# Fitting an antibody to a LuxR-type helix-turn-helix domain

A surface that mixes acids, bases and hydrophobic side chains poses a chemical problem: a binder must cover the greasy parts without stranding a charge that water had been solvating. The site considered here, on an HTH luxR-type domain-containing protein from the Terrabacteria group, was such a surface, and the binder was an antibody Fv. All structures and binding outcomes were computed, and none was measured.

Target sequence: MRGTVEGQSFVDPNVAGKLLSGYAAVSAPQPTATHYHLSEREGDILRLLAQGLSNADIAAQLFLTEGTVRNYTSEIFKKLGVSDRTQAAVVALKFGLVEI

Starting antibody: VH: EVQLQESGPSLVKPSQTLSLTCSVTGDSVTDDAWSWIRKFPGNKLEYMGYINDGGGTDYHPSLKSRISITRDTSKNQYYLQLNSVTTEDTATYYCARLPSGYWGQGTSVTVSS VL: DIVLTQSPATLSVTPGDSVSLSCRASQSVRFFLHWYQQKSHESPRLLIKYASVRESGIPSRFSGSGSGTDFTLSINSVETEDFGMYFCQQTHEMQVTFGGGTKLEIK

In silico complex, binder last:
Amino acid sequence: MRGTVEGQSFVDPNVAGKLLSGYAAVSAPQPTATHYHLSEREGDILRLLAQGLSNADIAAQLFLTEGTVRNYTSEIFKKLGVSDRTQAAVVALKFGLVEI
Amino acid sequence: EVQLQESGPSLVKPSQTLSLTCSVTGDSVTDDAWSWIRKFPGNKLEYMGYINDGGGTDYHPSLKSRISITRDTSKNQYYLQLNSVTTEDTATYYCARLPSGYWGQGTSVTVSS
Amino acid sequence: DIVLTQSPATLSVTPGDSVSLSCRASQSVRFFLHWYQQKSHESPRLLIKYASVRESGIPSRFSGSGSGTDFTLSINSVETEDFGMYFCQQTHEMQVTFGGGTKLEIK
Repeated sequence: MRGTVEGQSFVDPNVAGKLLSGYAAVSAPQPTATHYHLSEREGDILRLLAQGLSNADIAAQLFLTEGTVRNYTSEIFKKLGVSDRTQAAVVALKFGLVEI
Repeated sequence: EVQLQESGPSLVKPSQTLSLTCSVTGDSVTDDAWSWIRKFPGNKLEYMGYINDGGGTDYHPSLKSRISITRDTSKNQYYLQLNSVTTEDTATYYCARLPSGYWGQGTSVTVSS
Repeated sequence: DIVLTQSPATLSVTPGDSVSLSCRASQSVRFFLHWYQQKSHESPRLLIKYASVRESGIPSRFSGSGSGTDFTLSINSVETEDFGMYFCQQTHEMQVTFGGGTKLEIK
């Protein structure tokens, strides 16, 4: 699970270049929303979640039912390899997956 | 990838009902909120309303008495009906998922005798 | 209704110029402000969402800033493909509204 394994916030370009020159085959240089295979809507929901919005608030902002937002957040947690919204928010901010 | 495409008549007579279809591919109409927007001559955009994942709707107050947005989940389509049209309803009509980059191509509708 | 006022109405520039487009809301929309580009005969194209988040595939010369009531879209070194209409949109209140637009045209 990428978000919890290292505790690292990101892999900067200089580190990525060094890894590529040495043993280029194995690690992603920097986690991104694309790295976790988040859809555009999942990225939007993760951004709002990281801003402290509840599922009800997110549903109101996106014109969705709260049940659908819960389904999105469950899928986001699975993709990020986390178990709750606090962990998801930490991963999102730590790795710069969303801007605030 | 989500794609939206509008279809329907390009000419409608005053007092009649404008009926448009939005065909959605790459996502289900039951999984998000789906909007109608129109652009008047002179480049003014107006948000008309949406139908959401639960089938709930909300409409622009100025249209509320004559607008209906519905869907057919088996066809993955959603629809606009605008009753009692006048020449002031002449516009390009878009279906969209907002605030995303998924907009239909737009369909031009003229209301004229 | 939340009114979005865009200024200027028209902005004439030479390619390579850097420009700023303004959108002011009649009341706070927090960060729920989005920017679109629309060229002739095309659908609107999302550039910036949530005041400052660049949409995937949008060139880095586009950036957004602001919160509350005052928002700016900046284009560093305008290219010929950038000419067209620019609209702001708010989604803070249930009733979505758009600004009146700014036309970016060649000087």

The prefixes H: and L: mark the antibody's heavy and light chains, each numbered sequentially; unprefixed residues belong to the target. Each candidate was built from, and compared with, the running best.

## 1. H:Asp31→Arg and H:Pro99→Val

In CDR-H1, the backbone of H:Asp31 hydrogen-bonded to Tyr72, while H:Pro99 in CDR-H3 only grazed Arg41. Computed binding was tighter with the two changes, and both were kept.

H:Arg31 preserved the Tyr72 bond, H:Val99 made a backbone hydrogen bond to Arg41, and neighbouring H:Ser100 bonded to Glu40. Removing proline's ring may have let the loop settle against the target, although neither change was tested alone.

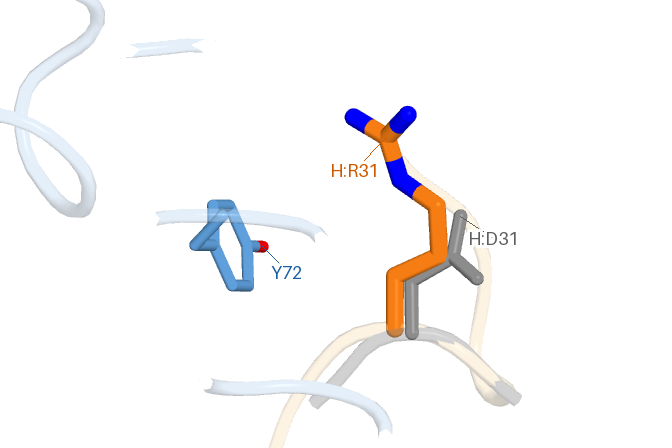
H:Asp31→Arg is shown beside Tyr72, with the old side chain gray, the new one orange and the target blue. Throughout, dashed lines are the polar contacts of just the one model drawn; some don't hold up in repeat predictions, and the text doesn't count them.

## 2. H:Arg31→Met and H:Ser100→Tyr

H:Arg31 held Tyr72 through its backbone, and H:Ser100 hydrogen-bonded to Glu40. The prediction placed this candidate about level with the running best, which was retained.

Methionine kept the backbone bond and packed on Tyr72, and the new tyrosine packed against and bonded to Asp44. However, hydrogen bonds from H:Asn52 to Phe63 and from H:Leu98 to Arg41 disappeared, so gains and losses may have cancelled.

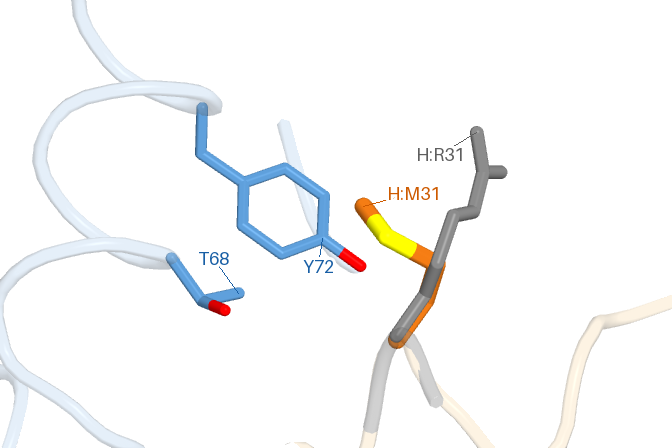
H:Arg31→Met is shown with Thr68 and Tyr72.

## 3. L:Phe32→Trp and L:Met94→Lys

L:Phe32 in CDR-L1 lay against Leu48 and Gln61; L:Met94 in CDR-L3 lay against Ala60 and Phe63. The modelled verdict was beneficial, and this pair was carried forward.

Tryptophan kept both of phenylalanine's partners and also reached Leu53, while lysine touched Phe63 but no longer Ala60. The larger ring plausibly covered more of the leucine patch, though its contribution could not be separated from the lysine's.

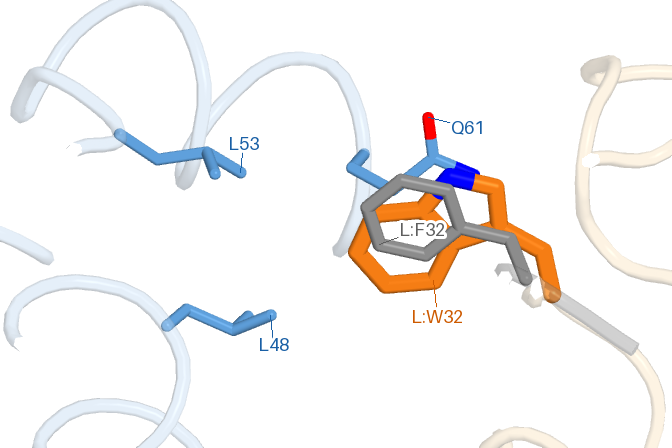
L:Phe32→Trp is shown with Leu48, Leu53 and Gln61.

## 4. H:Asp32→Thr and L:Glu93→Ala

H:Asp32 formed a salt bridge with Arg41, whereas L:Glu93 scarcely met Phe63. Predicted binding was far weaker, and the candidate was discarded.

Threonine only brushed Arg41 and Leu64, and alanine remained marginal. H:Ser100 and H:Gly101 also lost their hydrogen bonds to Glu40. A short, branched side chain was probably a poor polar partner for Arg41.

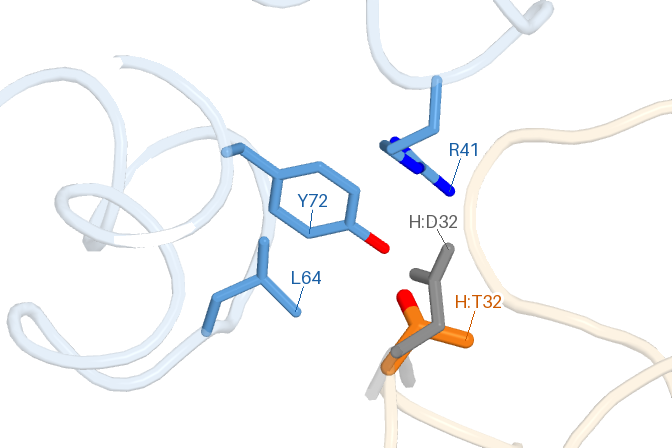
H:Asp32→Thr is shown with Arg41, Leu64 and Tyr72.

## 5. L:Lys49→Arg and L:Thr91→His

The framework residue L:Lys49 paired with Asp44, and the backbone of L:Thr91 in CDR-L3 bonded to Gln61. The calculation ranked this candidate below the running best, so neither change was kept.

Arginine preserved the salt bridge but brought positive charge near Arg47. Histidine added a hydrogen bond to the Gln61 backbone and packed on Gln61 and Phe63, yet heavy-chain backbone bonds to Tyr72 and Arg41 were lost. Repulsion and displacement may have outweighed the new contacts.

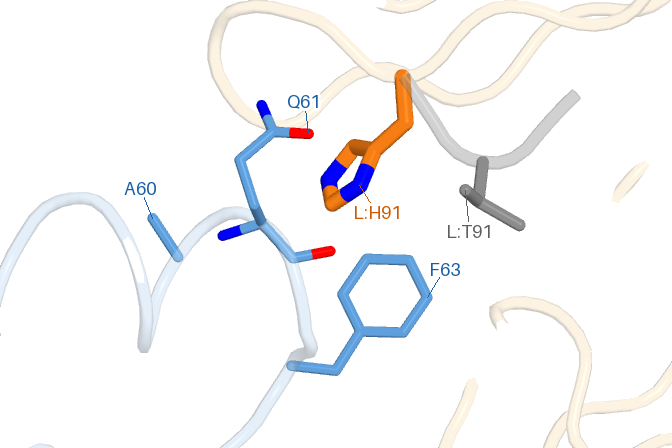
L:Thr91→His is shown with Ala60, Gln61 and Phe63.

## 6. H:Asp32→Asn, H:Gly101→Pro, L:Val53→Thr and L:Lys94→Arg

H:Asp32 was salt-bridged to Arg41, and the H:Gly101 backbone bonded to Glu40. L:Val53 packed on Arg47, and L:Lys94 on Phe63. The combination was predicted to be detrimental and was dropped.

Asparagine still hydrogen-bonded to Arg41, and arginine added contacts with Ala60 and the Leu64 backbone. Proline, which has no amide hydrogen to donate, lost Glu40, and threonine largely let go of Arg47. Either loss could have contributed.

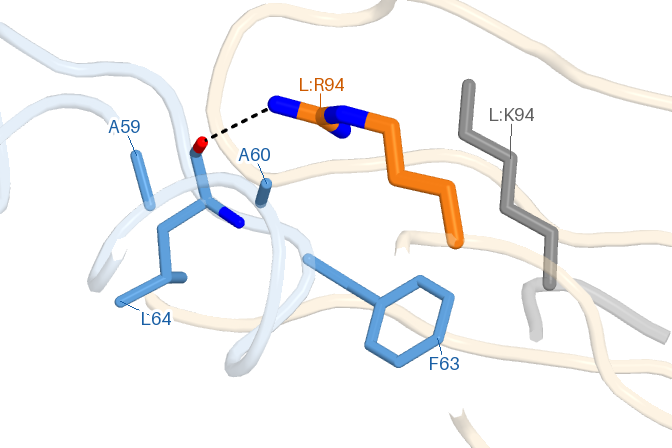
L:Lys94→Arg is shown with Ala59, Ala60, Phe63 and Leu64.

## 7. L:Tyr50→Leu and L:Thr91→Leu

L:Tyr50 in CDR-L2 packed on Asp44, and L:Thr91 made its backbone bond to Gln61. Computed binding was much weaker, leaving the running best in place.

L:Leu91 kept that bond, but L:Leu50 left Asp44 and only skimmed Arg47. H:Leu98 and H:Val99 both lost their backbone bonds to Arg41. Leucine probably suited this charged stretch of helix less well than a flat ring with a polar tip.

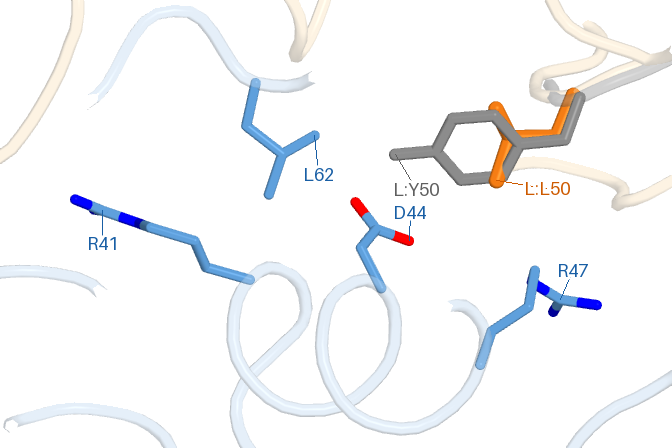
L:Tyr50→Leu is shown with Arg41, Asp44, Arg47 and Leu62.

## 8. H:Ala33→Arg and H:Tyr50→Phe

H:Ala33 sat at the edge of Leu62, Phe63 and Leu64, while H:Tyr50 in CDR-H2 packed on Phe63. Modelling put the candidate far below the running best, and it was set aside.

Arginine packed on Phe63, but H:Phe50 and H:Leu98 slipped away from that ring, and the salt bridge between H:Arg97 and Glu40 broke. A long, charged side chain may have crowded this hydrophobic corner, although the missing hydroxyl could also have mattered.

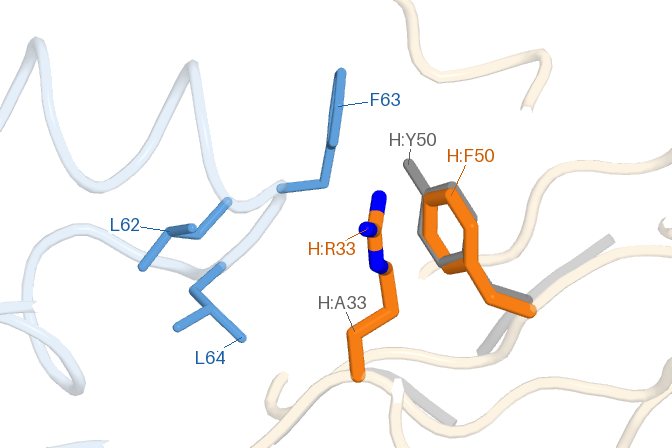
H:Ala33→Arg and H:Tyr50→Phe are shown with Leu62, Phe63 and Leu64.

## 9. H:Arg97→Tyr, H:Leu98→Val, L:Lys49→Asn and L:Lys94→Trp

H:Arg97 paired with Glu40 despite lying near Arg41, and L:Lys49 paired with Asp44. H:Leu98 bonded to Arg41 through its backbone and, like L:Lys94, packed on Phe63. The predicted effect was severely detrimental, and all four changes were rejected.

The model could not place the antibody reliably, so no new contacts could be read. Removing both salt bridges at once was a plausible but unconfirmed cause.

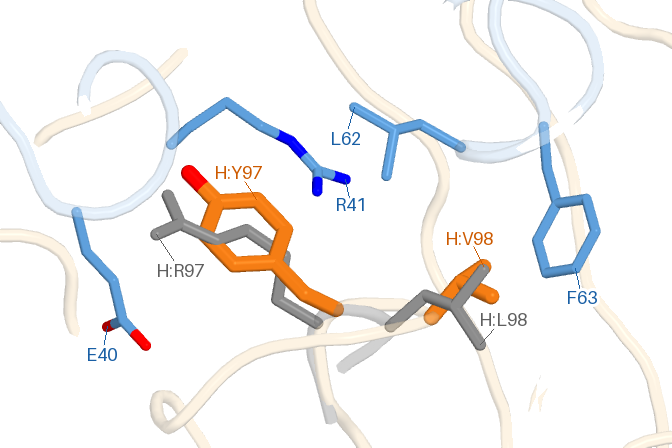
H:Leu98→Val and H:Arg97→Tyr are shown with Glu40, Arg41, Leu62 and Phe63.

## 10. H:Asn52→Ile and L:His92→Thr

H:Asn52 in CDR-H2 hydrogen-bonded to the Phe63 backbone, and L:His92 lightly touched Gln61. Much weaker binding was computed, and the pair was not retained.

Isoleucine packed on Phe63 but could not supply a side-chain hydrogen bond, and threonine made no lasting contact. L:Lys94 left Phe63, and H:Ser100 lost Glu40. These modest losses did not clearly explain so large a decline.

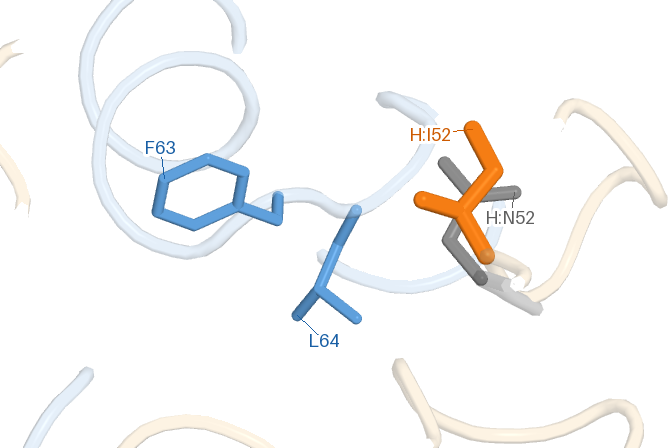
H:Asn52→Ile is shown with Phe63 and Leu64.

## 11. H:Gly54→Ile, H:Ser100→Asn, L:Lys49→Glu and L:Ser52→Leu

H:Gly54 and L:Ser52 just reached Thr65 and Arg47, respectively. H:Ser100 bonded to Glu40, and L:Lys49 paired with Asp44. The prediction fell below the running best, which stayed unchanged.

Isoleucine gained packing on Thr65, but asparagine lost Glu40 and leucine found no stable partner. Glutamate replaced a salt bridge with two neighbouring negative charges, the most evident likely cost.

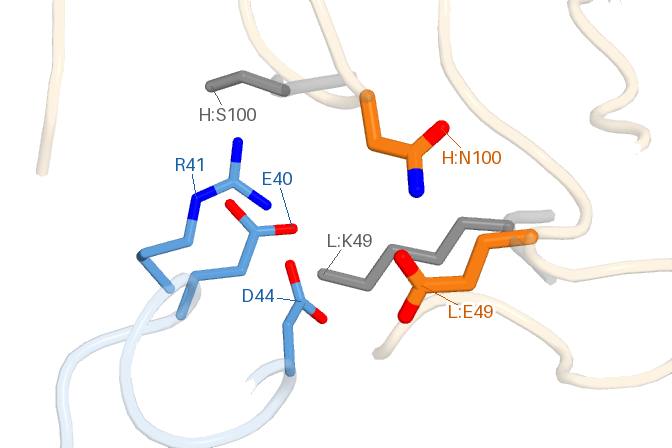
L:Lys49→Glu and H:Ser100→Asn are shown with Glu40, Arg41 and Asp44.

## 12. H:Asp32→Asn, H:Tyr102→His, L:Arg30→Asp and L:Glu93→Asn

H:Asp32 paired with Arg41, and H:Tyr102 packed on Glu40. L:Arg30 had no persistent contact, and L:Glu93 grazed Phe63. The modelled verdict was favourable, and all four changes entered the running best.

H:Asn32 hydrogen-bonded to both Arg41 and Tyr72, and histidine bonded to Glu40 as H:Ser100 and H:Gly101 released it. H:Asn52 lost its backbone partner, while the new light-chain residues remained peripheral. In the resulting model, H:Arg31 paired with Glu75.

H:Asn32 had also appeared in the unsuccessful sixth candidate. Its presence here suggested that a neutral hydrogen-bonding partner could serve Arg41, without showing that it caused the gain.

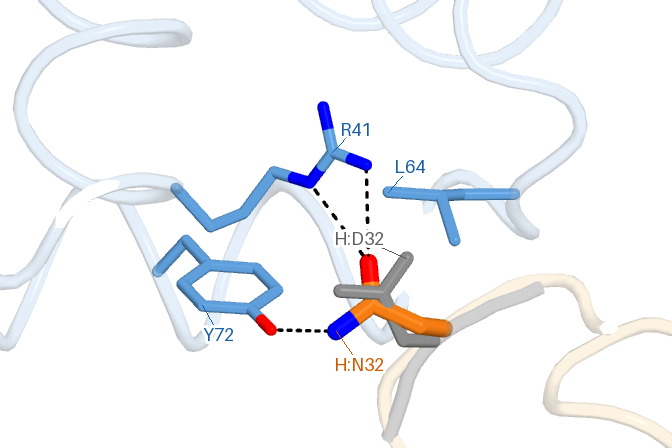
H:Asp32→Asn is shown with Arg41, Leu64 and Tyr72.

## 13. H:Tyr50→Lys and H:His102→Met

H:Tyr50 packed on Phe63, and H:His102 bonded to Glu40. Computed binding weakened sharply, so both changes were discarded.

Lysine still touched Phe63, methionine made no steady contact, and H:Val99 lost its bond to Arg41. Placing a charge against an aromatic ring in place of tyrosine, while removing a polar partner from Glu40, may have harmed both regions.

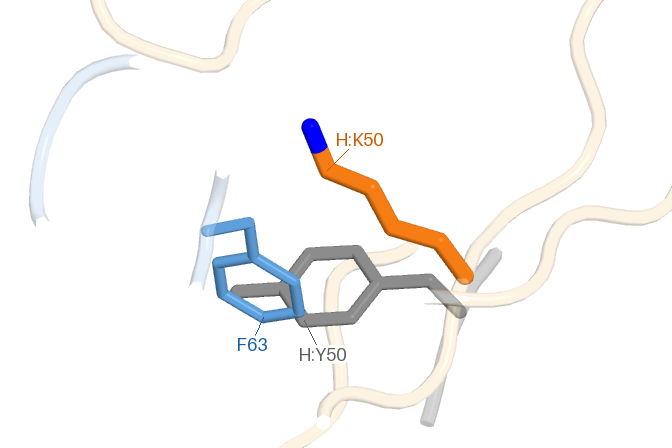
H:Tyr50→Lys is shown with Phe63.

## 14. H:Asn52→Asp and H:Arg97→Ile

H:Asn52 now only brushed Phe63, while H:Arg97 paired with Glu40 close to Arg41. The calculation placed the candidate well below the running best, and it was dropped.

Aspartate remained marginal, and isoleucine hardly reached Arg41. H:Asn32 lost Tyr72, and H:Val99 lost Arg41 and Leu62. Relieving the repulsion between arginines apparently did not repay the lost salt bridge, though the added acid may have shared the blame.

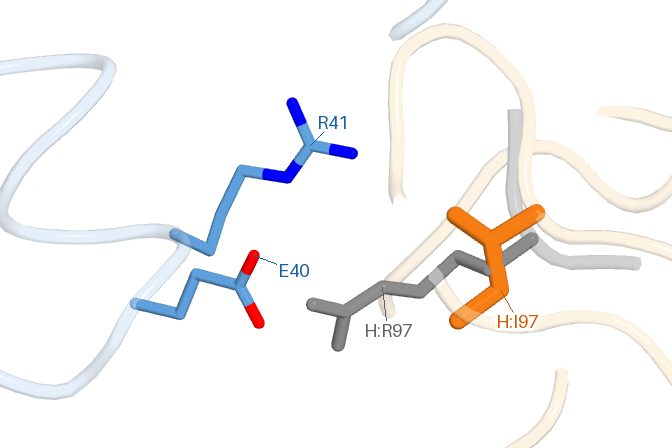
H:Arg97→Ile is shown with Glu40 and Arg41.

## 15. H:Tyr50→Met and H:Arg97→Thr

These positions supplied packing on Phe63 and the salt bridge to Glu40, respectively. The predicted verdict was detrimental, and the running best stood.

Methionine maintained the packing, but threonine did not engage the target. The bridge from H:Arg31 to Glu75 and the bond from H:Asn32 to Tyr72 also vanished. The result again suggested that H:Arg97 helped anchor the heavy chain.

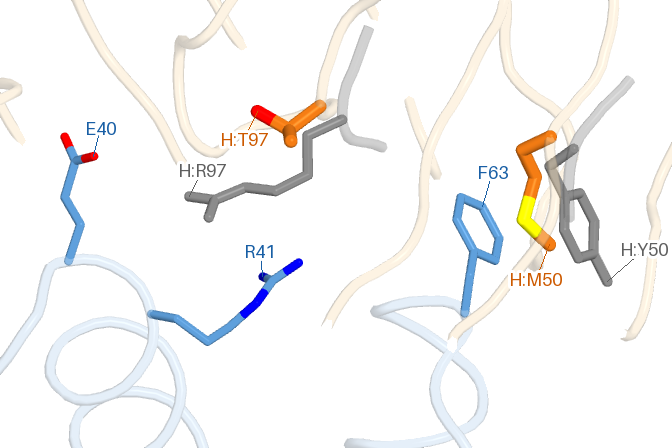
H:Tyr50→Met and H:Arg97→Thr are shown with Glu40, Arg41 and Phe63.

## 16. H:Arg31→Lys, H:Tyr50→Phe, H:His102→Gln and L:Tyr50→Leu

H:Arg31 engaged Tyr72 and Glu75, H:Tyr50 packed on Phe63, and H:His102 bonded to Glu40. L:Tyr50 bonded to Asp44 and packed on Asp44, Arg47 and Leu48. Weaker binding was computed, and none of the changes was kept.

Phenylalanine and glutamine preserved their predecessors' contacts. Lysine retained only the backbone bond to Tyr72, and leucine merely skimmed Arg47 and Leu48, making these two the likelier sources of the decline.

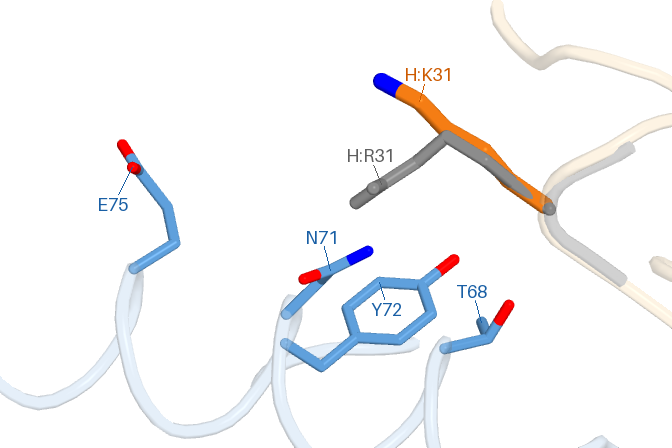
H:Arg31→Lys is shown with Thr68, Asn71, Tyr72 and Glu75.

## What the target wants from a binder

The twelfth candidate, which included the changes from the first and third, was the best overall. It was predicted to bind far better than the starting antibody, with a confidently modelled interface.

Final antibody: VH: EVQLQESGPSLVKPSQTLSLTCSVTGDSVTRNAWSWIRKFPGNKLEYMGYINDGGGTDYHPSLKSRISITRDTSKNQYYLQLNSVTTEDTATYYCARLVSGHWGQGTSVTVSS VL: DIVLTQSPATLSVTPGDSVSLSCRASQSVDFWLHWYQQKSHESPRLLIKYASVRESGIPSRFSGSGSGTDFTLSINSVETEDFGMYFCQQTHNKQVTFGGGTKLEIK

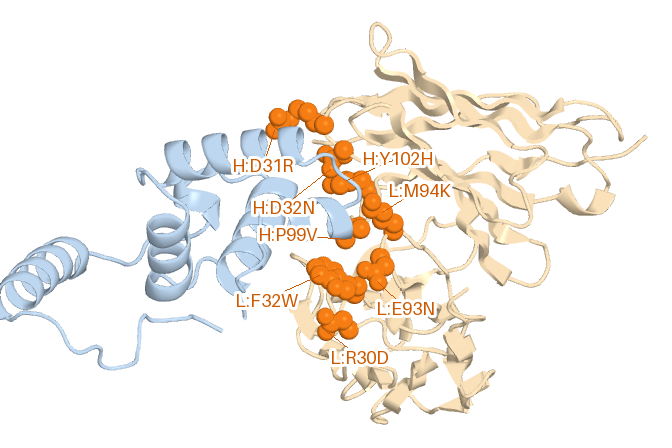
The final complex is shown with the target pale blue, the antibody pale orange and side chains that differ from the start as orange spheres.

The predictions favoured matching each charged residue with a suitable partner: H:Arg97 and H:His102 for Glu40, L:Lys49 and L:Tyr50 for Asp44, and H:Arg31 for Glu75. Arg41 was served by the backbone of H:Leu98 and H:Val99 and by an amide or acid at heavy-chain position 32. H:Asp53, never varied, hydrogen-bonded to Thr65 and Thr68.

They also favoured close packing around Phe63, supplied by a small H:Ala33, an aromatic H:Tyr50, H:Leu98, H:Val99 and CDR-L3. The broad ring of L:Trp32 covered Leu48, Leu53 and Gln61.

Predicted binding declined in every candidate that replaced H:Arg97, L:Lys49, H:Asn52 or the tyrosine at position 50 of either chain. Other choices to avoid were an acid facing Asp44, proline at heavy-chain position 101, and long charged side chains at heavy-chain positions 33 and 50. Because changes were always tested in groups, these preferences remained inferences, best supported where several candidates agreed.